Designing a Minibinder for a PEP-Utilising Enzyme Mobile Domain

The surface covered by this binder was a largely hydrophobic patch, formed by short helical stretches and a loop, on a PEP-utilising enzyme mobile domain-containing protein from the bacterial candidate phyla. The starting design was a helical minibinder of 86 residues. All structures and outcomes described here were computed, and none was measured.

Target sequence: MQQIKGFAGSQGSVTDIARVLLDINEIGKFEAGNILVTVSTSPQWTPIMRLASAIVTDIGGSLSHAAIVSREFGIPAVVGTKKATKTIKDGQKITVDGSKGIVYLS

Starting binder sequence: SEKQVEALRKVFREVKDDPTEIGYFLFFVVNLILKTAKRVLEMMKEEADDPLLKELVEEMLKEGIESKEELKRKMKELYEEWKRRQ

The predicted pose of the binder on its target:
């Protein structure tokens, strides 16, 4: 089982389908319950984050937008993975452990 | 899908009174499949409390939307008019 390490952004654990979005204009492929995998988030990502079951980002720490908003929404988040968007395939089933700051790949 | 529209109904209920959040919501809607976007617009017509927002959505739906480019253009116009008349 491959894993990607980052920082614990928001506690909790979930397994679901990953959607890798590199550009905000790709948000149309995201469905409610998907795990959002992206470089970073900012306020314009908030509607999609409200739909997500978990958040994974390449950049950021515990005070990043992704971490703070994920805690407010009560969804798991692993941030600062450096390579999640390049390692995780779109449509891949992954497990996000926001408590440990680890993403487990299929 | 019906689950997607239901999820977006909850989101709209949370953001419908915040102009900035509405802008982000509408940006998401214009990136949906046209059929789904129209269903979300019908939901917004039902759920909006702001009479102006409701009126603008109703006008957009009555005019019809036949393409994604038309959806983008009309949604931008709707948002700009709504903000201007706040």
């Amino acid at each position: 089982m491959q894993q990607i390490k980052g920082f614990a952004g928001s506690q909790g654990s979930v397994t679901d389908i990953a959607r890798v979005l590199l550009d905000i204009n790709e948000i149309g492929k995201f469905e409610a319950g998907n795990i959002l995998v992206t470089v970073s988030t900012s306020p314009q990502w908030t509607p999609i984050m409200r739909l997500a079951s978990a958040i994974v980002t390449d950049i950021g720490g515990s005070l990043s937008h992704a971490a703070i908003v994920s805690r407010e929404f009560g969804i798991p988040a692993v941030v600062g993975t450096k390579k999640a968007t390049k390692t995780i395939k779109d449509g891949q089933k992954i497990t996000v452990d926001g408590s440990k700051g680890i993403v487990y790949l299929s | 899908s019906e689950k997607q529209v239901e999820a977006l109904r909850k989101v709209f209920r949370e953001v419908k009174d915040d102009p900035t959040e509405i802008g982000y919501f509408l940006f998401f809607v214009v990136n949906l499949i046209l059929k789904t976007a129209k269903r979300v617009l019908e939901m917004m017509k039902e759920e909006a409390d702001d009479p102006l927002l409701k009126e603008l959505v109703e006008e957009m739906l009555k005019e019809g939307i036949e393409s994604k480019e038309e959806l983008k253009r009309k949604m931008k116009e709707l948002y700009e008019e709504w903000k201007r008349r706040q």

The binder's first helix placed Leu8 and Val11 against target Leu51, with Val11 also touching target Arg50. Binder Glu14 formed a salt bridge with that arginine, and binder Gln4 hydrogen-bonded to the target backbone at Phe30 and Ala32. From the second helix, Tyr24 lay on target Pro43, Gln44 and Pro47, Phe27 on target Ile24 and Ile27, Phe28 on target Ile27, Ile48 and Leu51, and Asn31 on target Ile27.

Each step changed the binder and was compared with the best design so far, called the template.

Step 1. Changing Leu32 to Met and Lys35 to Glu gave a better predicted binder, which became the template. Neither original residue, in a loop and the third helix respectively, had steadily touched the target. Met32 now brushed target Gly28, while Glu35 stayed clear. So light a contact explained little, and neither change could be credited alone.

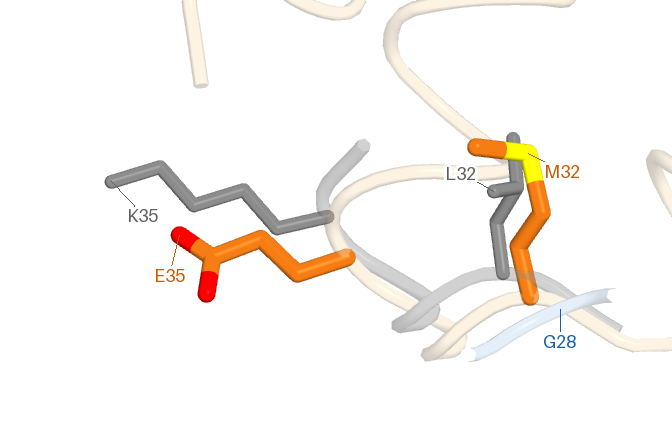
Leu32 to Met and Lys35 to Glu near target Gly28, with old side chains gray, new ones orange and target residues blue. Each close-up shows one of several predicted models, with close polar atoms joined by dashes; the discussion ignores those that don't recur across predictions.

Step 2. Ala7 to Arg, in the first helix, made a far poorer predicted binder and was discarded. Alanine had grazed target Ala32 and Leu51, whereas the variant could not be placed reliably. A long, charged side chain probably did not fit beside these nonpolar residues.

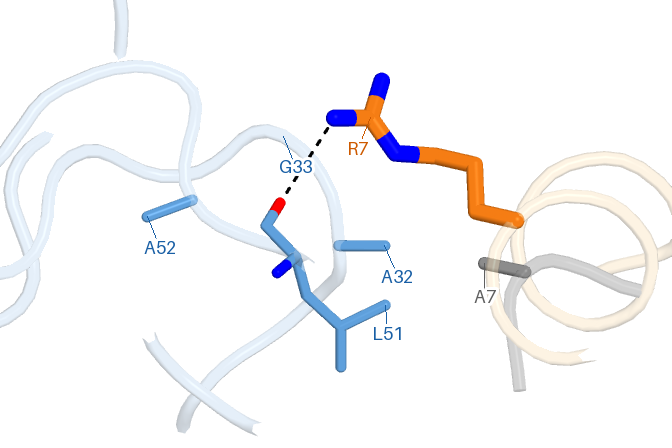
Ala7 to Arg beside target Ala32, Gly33, Leu51 and Ala52.

Step 3. With Ile65 changed to Met, the design was about as good a predicted binder as the template, which was retained. This loop position made no lasting target contact with either side chain.

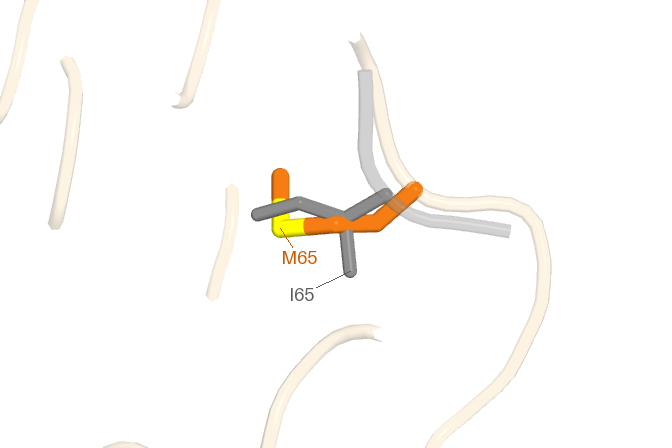
Ile65 to Met, with no target residue close enough to show.

Step 4. Glu14 to Arg together with Phe27 to Arg produced a much poorer predicted binder, and both were dropped. Glu14 had lightly touched target Arg50, and Phe27 had covered target Ile24 and Ile27. No dependable pose remained. Repulsion from Arg50 or a charge against the isoleucines could each have been responsible.

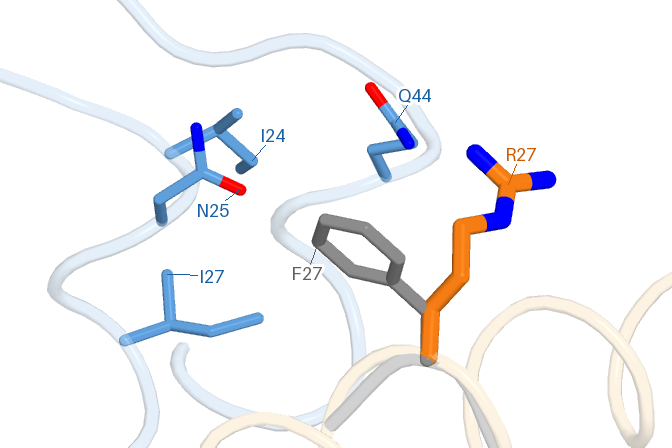
Phe27 to Arg, overlaid on the earlier pose, near target Ile24, Asn25, Ile27 and Gln44.

Step 5. Combining Ala7 to Thr with Phe28 to Trp yielded a poorer predicted binder, so the template stood. Ala7 had been close to target Ala32 and Leu51, and Phe28 had nestled among target Ile27, Gly28, Ile48 and Leu51. The variant's placement was uncertain. Both replacements added bulk, so crowding at either site was plausible.

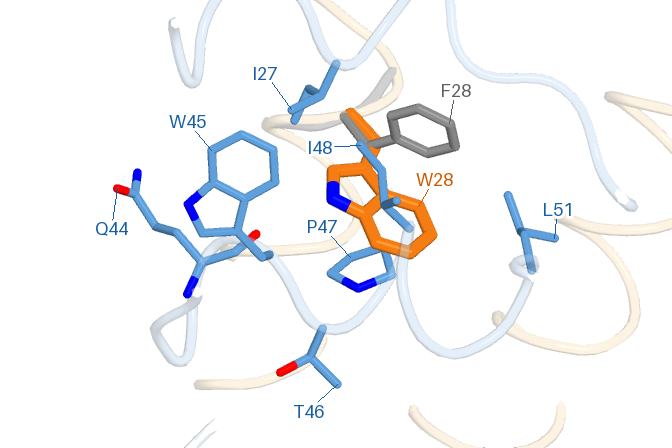
Phe28 to Trp, overlaid on the earlier pose, near target Ile27, Pro47, Ile48 and Leu51.

Step 6. The loop change Ile33 to Pro made a better predicted binder and was carried forward. Isoleucine had no consistent target contact, and proline just reached target Gly28. Because proline restricts the backbone, it may have steadied the loop following the second helix.

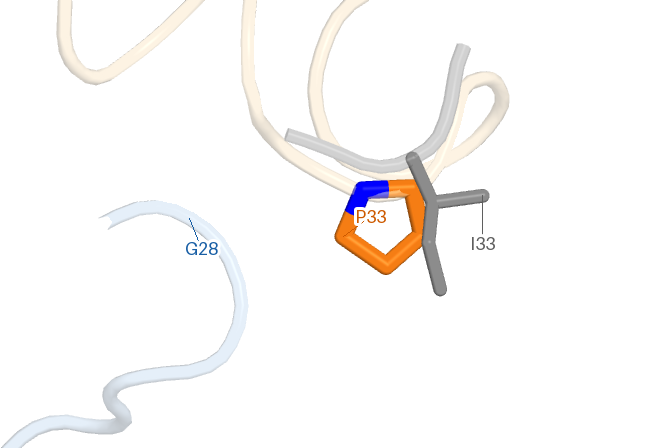
Ile33 to Pro near target Gly28.

Step 7. Changing Phe25 to Asp and Phe28 to Gln left a far poorer predicted binder, which was set aside. Phe25 had skimmed target Pro47, while Phe28 had lain against target Ile27, Gly28, Pro47, Ile48 and Leu51. The variant found no convincing position. Smaller, polar side chains presumably covered this hydrophobic surface badly, although their separate effects were unknown.

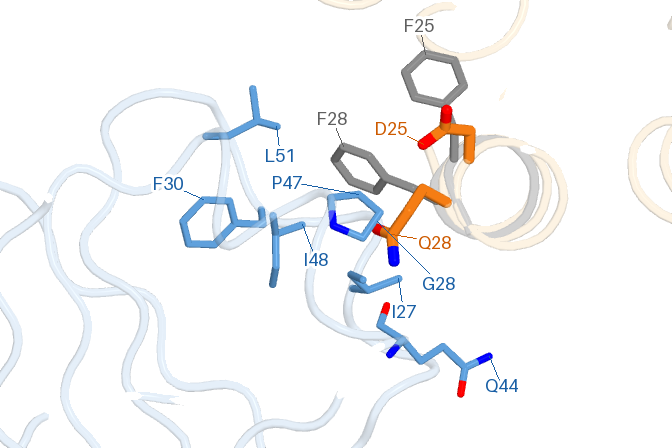
Phe25 to Asp and Phe28 to Gln, overlaid on the earlier pose, near target Ile27, Pro47, Ile48 and Leu51.

Step 8. Phe28 to Trp, this time alone, gave a much poorer predicted binder and was not kept. Tryptophan preserved the contacts with target Ile27, Pro47, Ile48 and Leu51 but lost the one with Gly28. Such similar contacts hardly explained so large a decline, though the wider double ring may have sat less snugly.

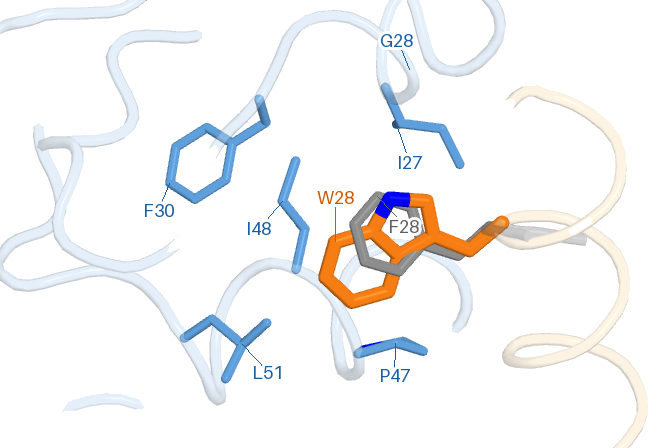
Phe28 to Trp among target Ile27, Gly28, Phe30, Pro47, Ile48 and Leu51.

Step 9. The variant with Val11 changed to Ile and Asn31 to Val was a far poorer predicted binder, and the template remained. Val11 had rested on target Arg50 and Leu51, and Asn31 on target Ile27. The new complex could not be modelled with confidence. Extra bulk at position 11 or a β-branched residue at helical position 31 might have disturbed the fit.

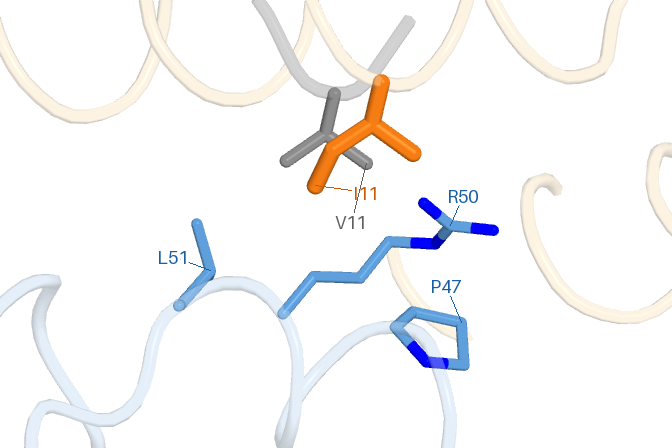
Val11 to Ile beside target Pro47, Arg50 and Leu51.

Step 10. Glu14 to Lys, Tyr24 to Phe, Phe27 to Tyr and Asn31 to Gln together made a much poorer predicted binder, and none was retained. In the template, Glu14 had paired with target Arg50, while the others lay along target Ile24, Ile27, Pro43, Gln44 and Pro47. The variant lacked a trustworthy pose. Charge reversal opposite Arg50 was again a suspect, but it was not isolated.

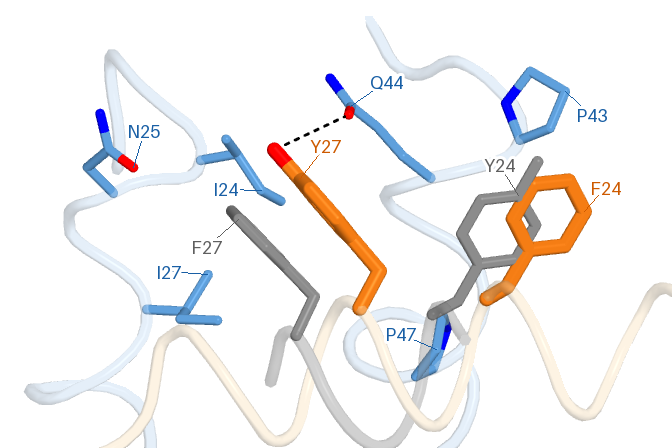
Tyr24 to Phe and Phe27 to Tyr near target Ile24, Ile27, Pro43, Gln44 and Pro47.

Step 11. Leu8 to Glu resulted in a far poorer predicted binder and was rejected. Leucine had leaned on target Leu51, and with glutamate the binding arrangement became uncertain. A carboxylate is costly to shield from water, which probably made it a bad neighbour for that leucine.

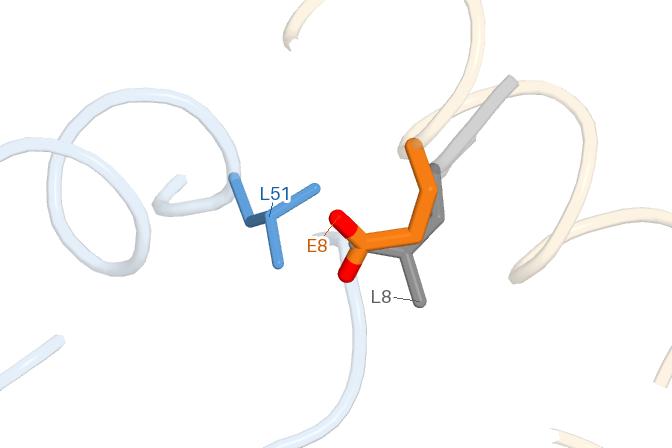
Leu8 to Glu beside target Leu51.

Step 12. When Val11 was changed to Trp, the design became a much poorer predicted binder, leaving the template in place. Valine had fitted against target Arg50 and Leu51, but no reliable complex emerged with tryptophan. The space there seemed too tight for a large ring.

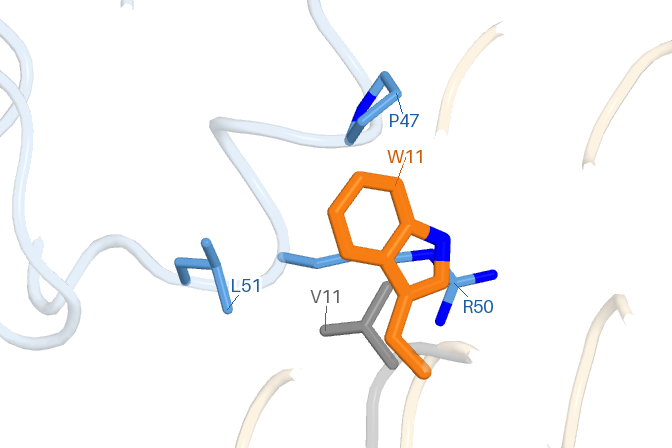
Val11 to Trp beside target Pro47, Arg50 and Leu51.

Step 13. Phe28 to Tyr gave a better predicted binder and a new template. Tyrosine kept the packing against target Ile27, Gly28, Pro47, Ile48 and Leu51 and added a hydrogen bond to the backbone of target Phe30. Unlike tryptophan or glutamine, it preserved the shape of the original ring, and its hydroxyl probably supplied the gain.

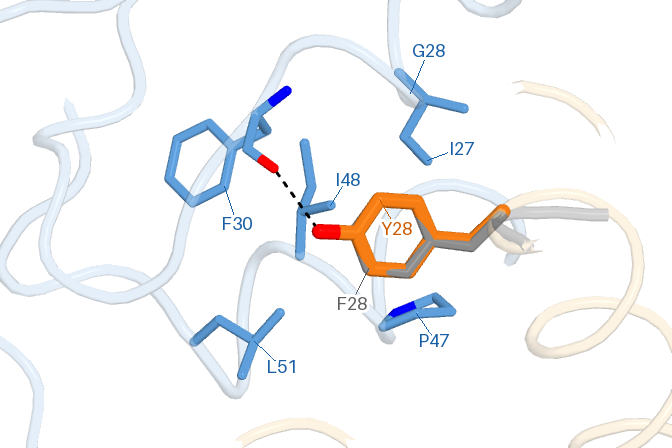
Phe28 to Tyr among target Ile27, Gly28, Phe30, Pro47, Ile48 and Leu51.

Step 14. Changing Leu8 to Phe made a far poorer predicted binder, which was abandoned. The side chain's contact moved from target Leu51 to Ile48. Binder Val11 and Val15 gained contact with target Pro47, and binder Glu14 packed against target Arg50. However, binder Gln4 lost its hydrogen bond to target Ala32, Val15 left target Arg50, and Phe27 left target Ile27. The bulkier ring apparently shifted the binder across the patch.

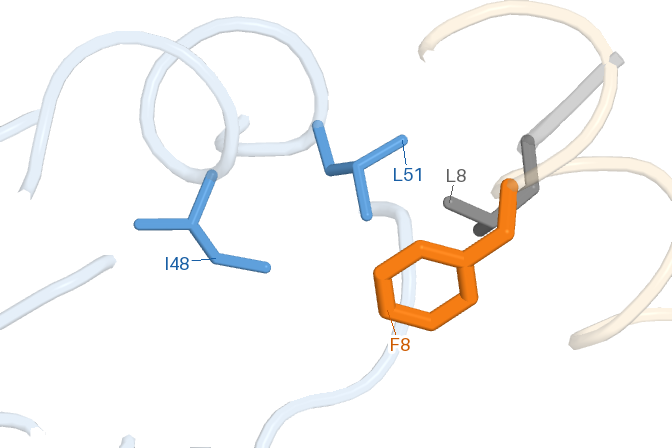
Leu8 to Phe near target Ile48 and Leu51.

Step 15. Glu58 to Asp left the design neither a better nor a poorer predicted binder, and glutamate stayed. The change conserved the charge at a fourth-helix position where neither residue engaged the target.

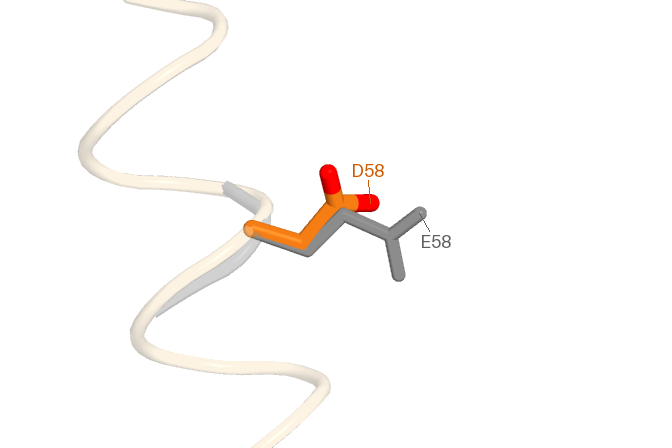
Glu58 to Asp, with no target residue within range.

Step 16. Leu8 to Asn, Val15 to Ile, Lys16 to Gln and Leu56 to Met jointly produced a better predicted binder, and all entered the template. Asn8 touched target Leu51 more lightly than leucine had, Ile15 took over valine's packing against target Arg50, and positions 16 and 56 stayed out of contact. No single change could be credited. Still, position 8 tolerated a small, neutral residue in this company, suggesting that charge and bulk had been the earlier problems.

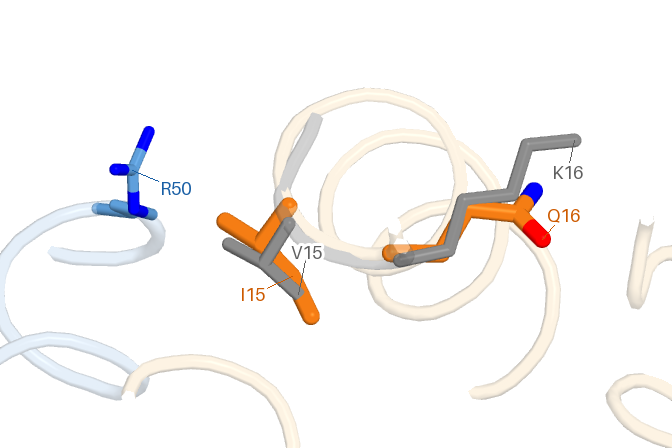
Val15 to Ile and Lys16 to Gln near target Arg50.

Step 17. Met75 to Phe, in the fifth helix, yielded a better predicted binder and was adopted. Neither side chain held a contact with the target, and binder Asn31 lost its packing against target Ile27. The contacts did not explain the gain, which may have arisen within the binder's own fold.

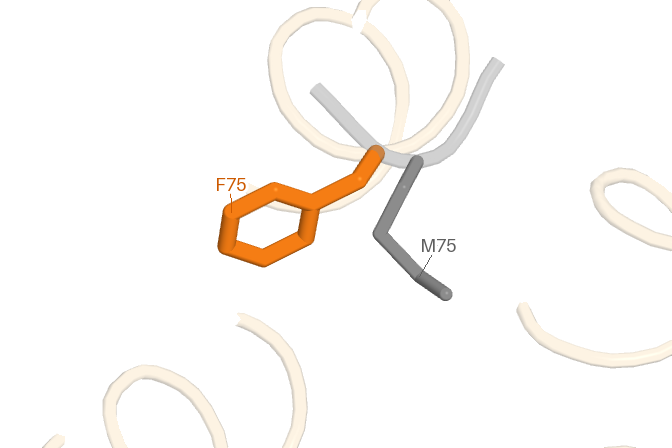
Met75 to Phe, with no target residue near enough to draw.

Step 18. With Tyr24 changed to Leu, the design was a poorer predicted binder, so tyrosine was kept. Leucine touched the same target residues, Pro43, Gln44 and Pro47. The identity of the contacts therefore gave no explanation, but a flat aromatic ring may have covered the prolines more fully.

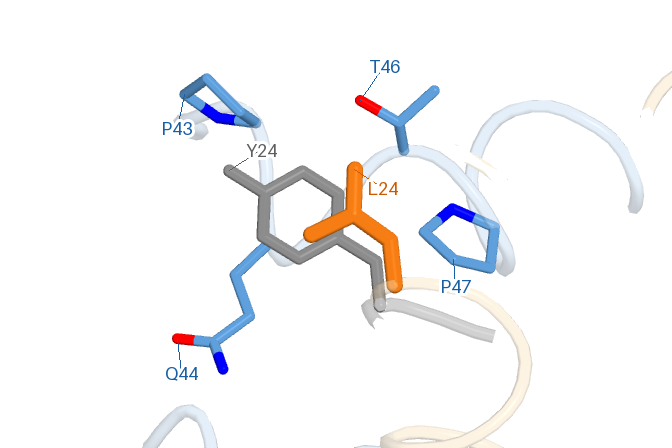
Tyr24 to Leu near target Pro43, Gln44, Thr46 and Pro47.

The best design overall came from step 17. It was a far better predicted binder than the starting design, and its interface was modelled with confidence.

Final binder sequence: SEKQVEANRKVFREIQDDPTEIGYFLFYVVNMPLETAKRVLEMMKEEADDPLLKEMVEEMLKEGIESKEELKRKFKELYEEWKRRQ

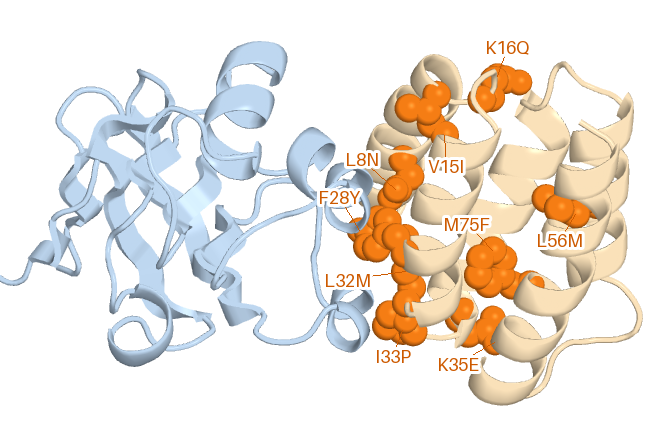
The final complex, with the target pale blue, the binder pale orange and side chains that differ from the start as orange spheres.

The predictions favored an aromatic second helix on this target. Binder position 28 did best with tyrosine, which filled the hydrophobic site around target Ile27, Pro47, Ile48 and Leu51 and hydrogen-bonded to the target Phe30 backbone. Tyrosine also outperformed leucine at binder position 24, over the target's prolines. Binder Phe27 covered target Ile24, Ile27 and Gln44, though it was never changed alone.

On the first helix, the favored design had Gln4 bonded to the target Ala32 backbone, a compact Val11 against target Arg50 and Leu51, and acidic Glu14 and aliphatic Ile15 meeting Arg50. Proline at binder position 33 and phenylalanine at 75 helped with little or no target contact.

The predictions argued against arginine at binder position 7, glutamate or phenylalanine at 8, and tryptophan at 11 or 28. Positive charge opposite target Arg50 and small polar replacements for the second helix's rings also fared badly, although these were tested only in combinations.